The target is a phage head morphogenesis domain-containing protein from Alphaproteobacteria.

Target sequence: MRYDLATLVRRSQNPRRKTIDIRPIAPPGMLAQALFARCYRPVVNAWTAALPRVLAEYERSIAVRDQLSGNSGQFTDSISSLSDLLDAIGKELSDLVLQLLPELREWAARVSDWHTGQWRGAVLSATNVDIEQVLLASGQPQSVAETIAWNVSLIKDVNAQAQQRIANAVFAAARGNVPTRDLARQLREIVGMSRTRSMNIASDQLTKFSSALDQERATDAGLETYTWMWSHKKHGRKEHIARDGDVFRYDKPPQDGPPGSLPFCGCRARARLELK

Starting minibinder sequence: SSKLMRRAIRERFYYVKELLKDLPRTVDSPEEFKEFFEKFLEEMTEEFDENIEDNDDDDDDDIKELRKVFDERLDDLRDFFEDLLKKYKKRNK

Every structure and binding outcome here is a computed prediction, and nothing has been measured.

Round 1 tries p.Glu11Asp + p.Arg25Lys + p.Asp57Ile on the starting design, our baseline. It has no reliable placement on the target, so the old residues have no assignable contacts. This variant is predicted to bind less tightly than the baseline. It cannot be placed either, leaving no structural explanation.

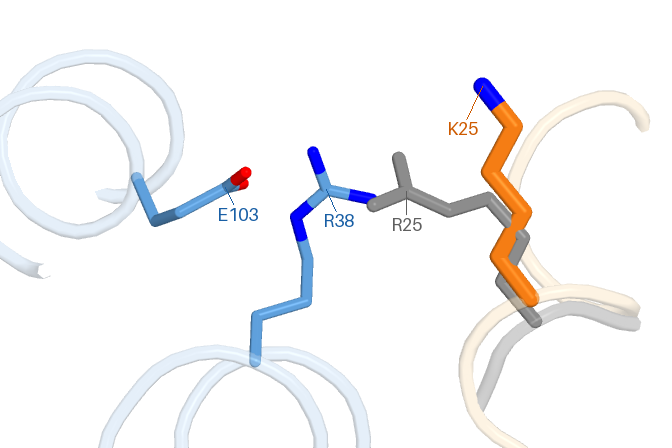
The p.Arg25Lys swap near target Arg38 and Glu103, with the old side chain gray, the new one orange and target residues blue. In every panel, a dashed line is a polar contact in that particular model; the text goes by what most predictions agree on, which may be fewer bonds.

Round 2 tries p.Arg7Ile + p.Thr26Leu + p.Phe40Tyr, again at binder positions with no established contacts. In the model, the trio appears to impair binding. Its placement remains uncertain, and no single swap can be blamed.

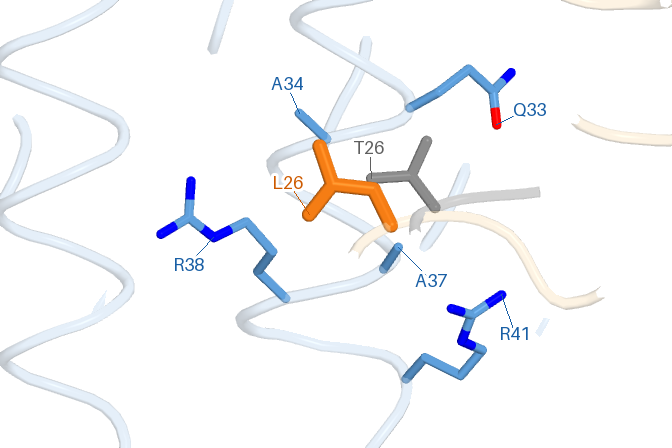
The p.Thr26Leu swap with target Gln33, Ala34, Ala37, Arg38 and Arg41.

Round 3 makes p.Asp28Glu in the loop after the binder's first helix, where the aspartate has no known partner. Think of it as a predicted upgrade, which becomes the baseline. The binder now docks convincingly, with Glu28 packing and forming a salt bridge against target Arg41. The extra methylene probably lets the same negative charge reach the arginine.

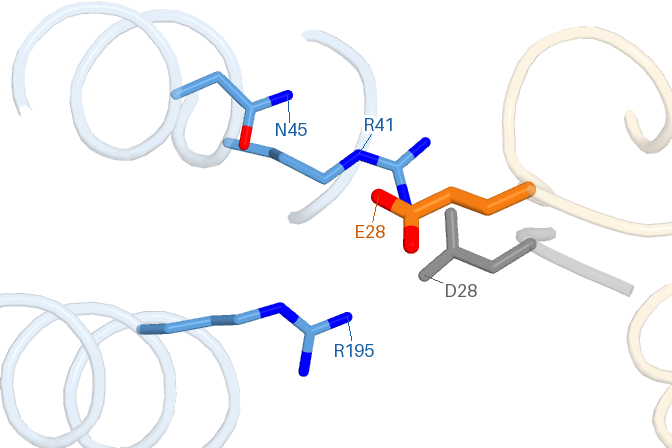
The p.Asp28Glu swap with target Arg41, Asn45 and Arg195.

Round 4 makes p.Leu4Ala, shortening a first-helix residue that rests on target Leu124. This swap is predicted to be neutral for binding, and the baseline stays. Alanine still touches Leu124, so leucine's extra bulk seems dispensable.

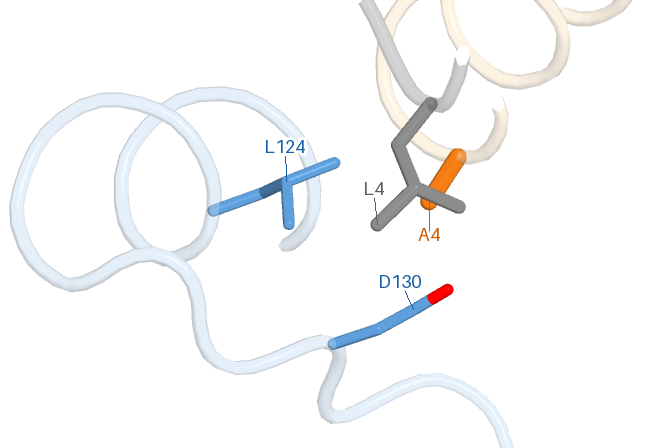
The p.Leu4Ala swap with target Leu124 and Asp130.

Round 5 makes p.Asp57Met at a binder loop position with no consistent target contact. The variant is expected to bind about as tightly as the baseline and is not kept. Methionine finds no partner either, which likely explains the indifference, although a few contacts shift elsewhere.

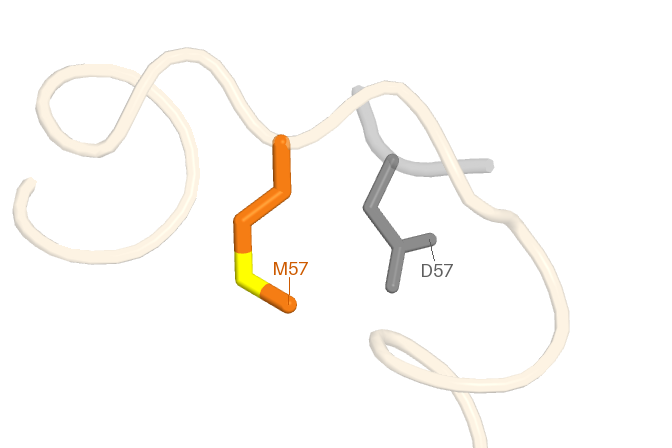
The p.Asp57Met swap, with no target residue near enough to draw.

Round 6 combines p.Leu19Trp + p.Glu28Ser + p.Phe36Tyr. Binder Leu19 nestles against target Met30, Leu31 and Trp114, Glu28 pairs with target Arg41, and Phe36 lies against target Gln33. The combination appears to impair modelled binding severely. The binder no longer docks reliably. Losing the salt bridge is a plausible cause, but either enlarged side chain could also crowd the interface.

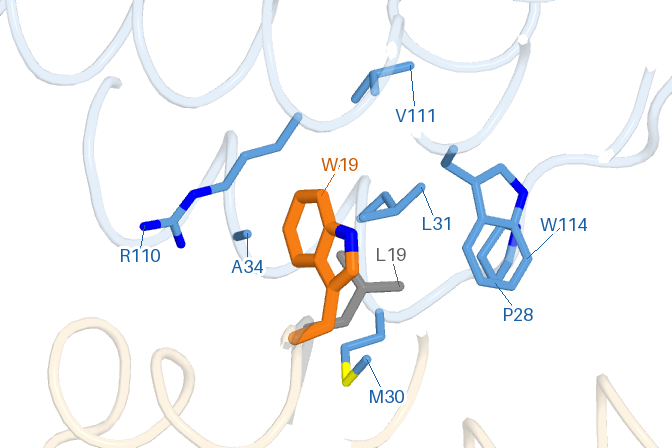
The p.Leu19Trp swap among target residues including Met30, Leu31 and Trp114.

Round 7 combines p.Met5His + p.Ala8Val + p.Glu50Ala. Binder Met5 touches target Ser125, while Ala8 and Glu50, on the second helix, make no lasting contact. Think of this set as a large predicted upgrade, and all three swaps enter the baseline. His5 and Val8 both sit against target Leu124, and Ala50 grazes target Arg23. Elsewhere, binder Leu4 reaches target Asp130 and Phe36 reaches target Gly29. Better coverage of the hydrophobic Leu124 may explain the gain, though the swaps share the credit.

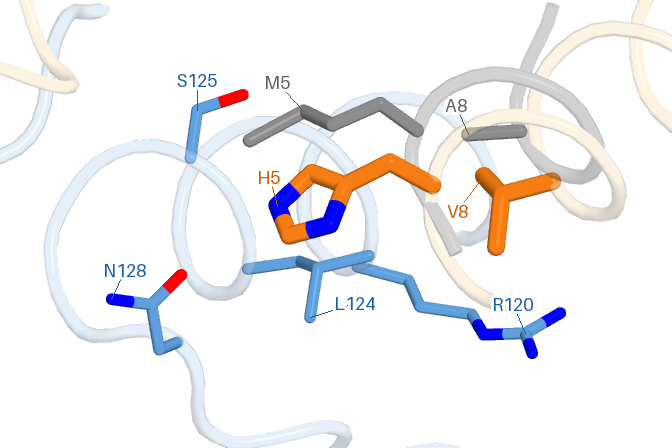
The p.Met5His and p.Ala8Val swaps with target Arg120, Leu124, Ser125 and Asn128.

Round 8 makes p.Asp22Pro, replacing a first-helix residue that forms a salt bridge with target Arg38. The swap is predicted to be highly detrimental to binding. Proline touches target Arg110 but cannot pair with a charge, and the binder's second helix loses contacts with target Pro28, Gly29 and Gln118. Proline also lacks the backbone NH used in helical hydrogen bonding, so distortion may compound the lost salt bridge.

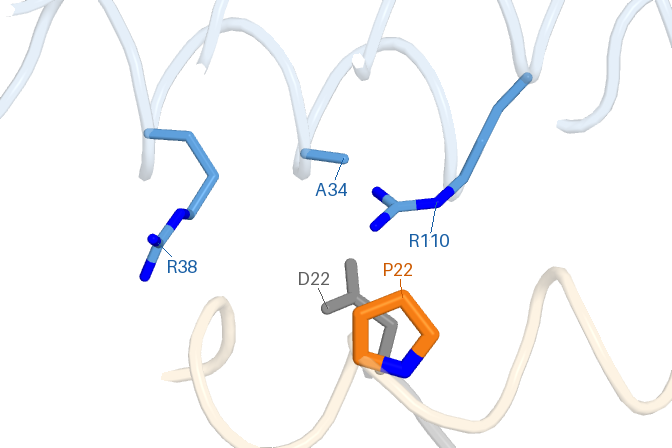
The p.Asp22Pro swap with target Ala34, Arg38 and Arg110.

Round 9 makes p.Glu47Lys on the second helix. The glutamate packs and forms a salt bridge with target Arg23, and hydrogen-bonds to target Gln118. This variant is predicted to bind far less tightly than the baseline. Lysine only brushes target Ala26, while binder Phe36 and Glu43 lose packing against target residues 28 to 30. Reversing the charge probably turns attraction to Arg23 into repulsion.

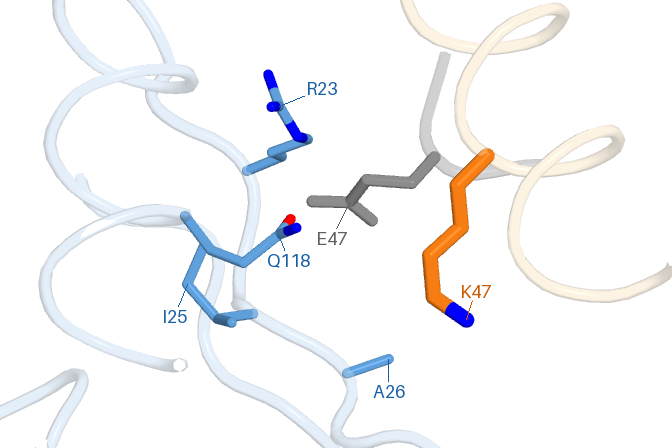
The p.Glu47Lys swap with target Arg23, Ile25, Ala26 and Gln118.

Round 10 makes p.Phe40Leu, where the binder's ring lies against target Pro28, Met30 and Trp114. The swap appears to impair computed binding. Leucine retains only Met30, suggesting that hydrophobicity is not enough without the ring's reach and flat face.

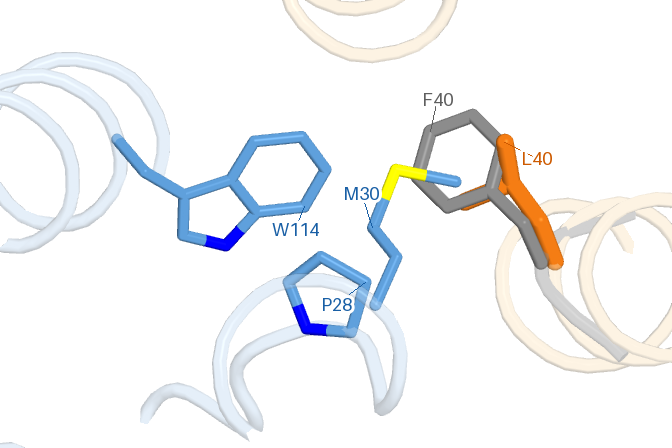
The p.Phe40Leu swap with target Pro28, Met30 and Trp114.

Round 11 makes p.Arg7Ala, removing a positive charge on the binder that sits near target Arg120. Think of it as a neutral swap in the predictions, leaving the baseline unchanged. Alanine makes no persistent contact. Any repulsion it relieves was probably mild, perhaps because water screens the two charges.

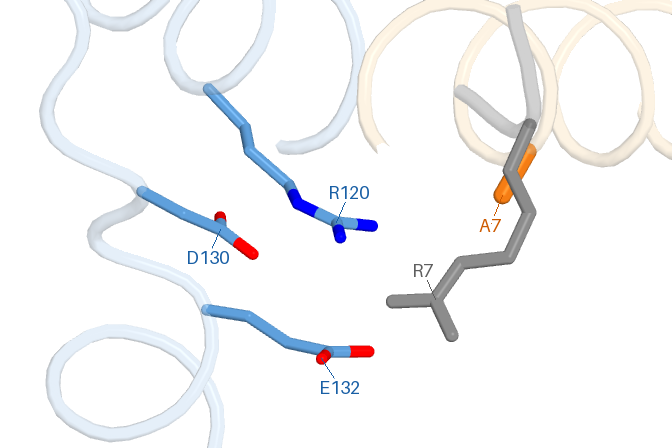
The p.Arg7Ala swap with target Arg120, Asp130 and Glu132.

Round 12 combines p.His5Ile + p.Leu19Tyr + p.Arg25Gln. In the baseline, binder His5 touches target Leu124, Leu19 touches target Trp114, and Arg25 lies near the similarly charged target Arg38. Together the swaps are predicted to be strongly detrimental to binding. Ile5 keeps Leu124, and Gln25 skims target Arg38 and Arg41. Tyr19 contacts target Met30, Leu31, Arg110 and Trp114, and hydrogen-bonds to the Arg110 backbone. These richer contacts do not explain the decline, although binder Leu4 and Phe36 each lose a partner. Both large aromatics tried at position 19 belong to losing combinations, which hints at crowding without establishing it.

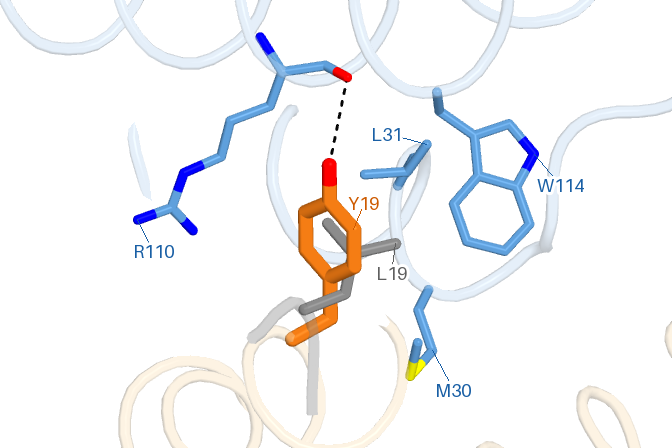
The p.Leu19Tyr swap with target Met30, Leu31, Arg110 and Trp114.

Round 13 combines p.Arg7Lys + p.Phe40His + p.Glu47Ser. Binder Arg7 sits near target Arg120, Phe40 spans target Pro28, Met30 and Trp114, and Glu47 engages target Arg23 and Gln118. The variant is expected to bind much more weakly than the baseline. Lys7 remains near Arg120, His40 loses Trp114, and Ser47 gives up Arg23 and hardly reaches Gln118. The single swaps in rounds 9 to 11 make positions 40 and 47 the likelier causes.

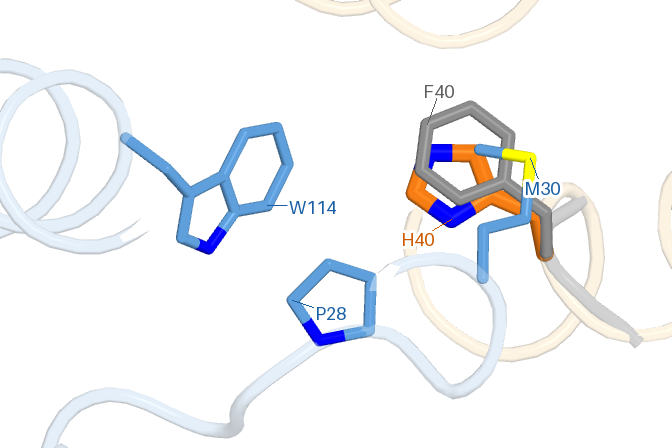
The p.Phe40His swap with target Pro28, Met30 and Trp114.

Round 14 makes p.Phe40Tyr alone, adding a hydroxyl to the ring that rests on target Pro28, Met30 and Trp114. It appears to impair predicted binding sharply. Tyrosine keeps Pro28 and Met30 but loses Trp114, as leucine and histidine did, and binder Glu43, Glu47 and Asn51 also shed contacts. The hydroxyl may be hard to accommodate in this nonpolar patch, shifting the second helix.

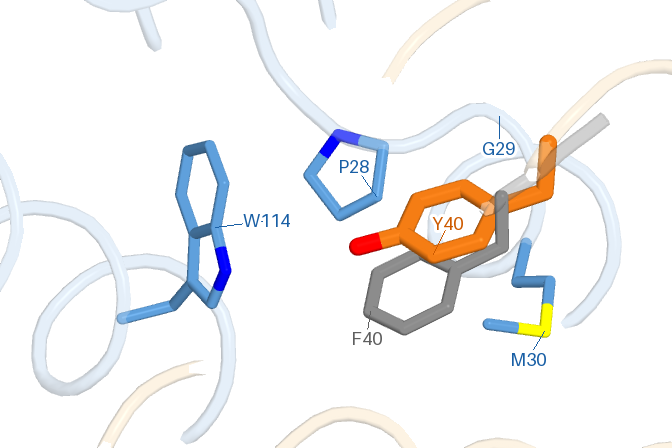
The p.Phe40Tyr swap with target Pro28, Gly29, Met30 and Trp114.

Round 15 makes p.Asn51Tyr on the second helix, where asparagine hydrogen-bonds to target Arg23 and touches target Ser125. Think of this as a large upgrade in predicted binding, and it is kept. Tyrosine lies against target Arg23, Gly121 and Ser125. Binder Asp54 gains a salt bridge to Arg23, a hydrogen bond to Ser125 and packing with target Ala126, while Glu47 loses its hydrogen bond to target Gln118. The broad ring probably fills space left by the small Gly121 and helps seat this end of the helix.

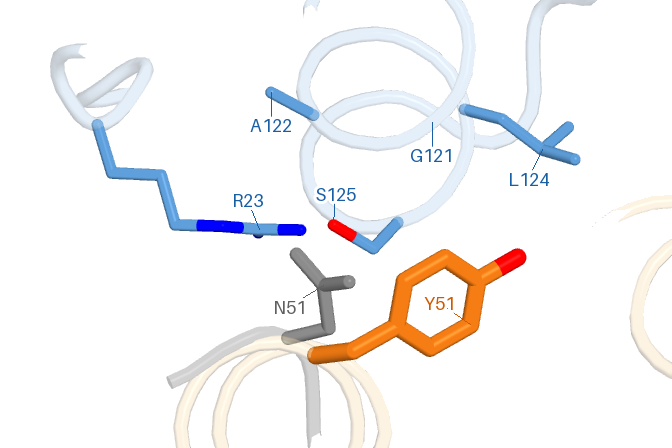
The p.Asn51Tyr swap with target Arg23, Gly121, Ala122, Leu124 and Ser125.

The best design overall carries p.Met5His + p.Ala8Val + p.Asp28Glu + p.Glu50Ala + p.Asn51Tyr. It has a confidently modelled interface and is predicted to bind far better than the start.

Final sequence: SSKLHRRVIRERFYYVKELLKDLPRTVESPEEFKEFFEKFLEEMTEEFDAYIEDNDDDDDDDIKELRKVFDERLDDLRDFFEDLLKKYKKRNK

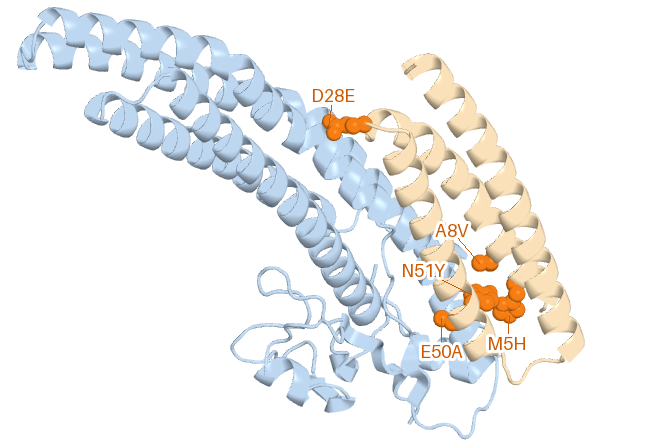
The whole final complex, with the target pale blue, the binder pale orange and side chains that differ from the start as orange spheres.

The predictions favor a binder with nonpolar packing flanked by acids that meet the target's arginines. Around target Met30 and Trp114, that means phenylalanine at binder position 40, supported by Tyr15, Val16, Leu19 and Phe36. They also favor tyrosine at binder position 51, over target Gly121 and Ser125, and the jointly introduced His5, Val8 and Ala50, the first two covering target Leu124. Among the binder's acids, Glu28 pairs with target Arg41 and Arg195, Asp22 with target Arg38 and Arg110, and Glu47 and Asp54 with target Arg23.

Binder positions 4, 7 and 57 tolerate the single swaps tried there. The predictions argue against proline at 22, the shorter aspartate at 28, a positive charge at 47, and leucine or tyrosine at 40. More tentatively, because they appear only in combinations, they disfavor large aromatics at 19, histidine at 40, and serine at 28 or 47.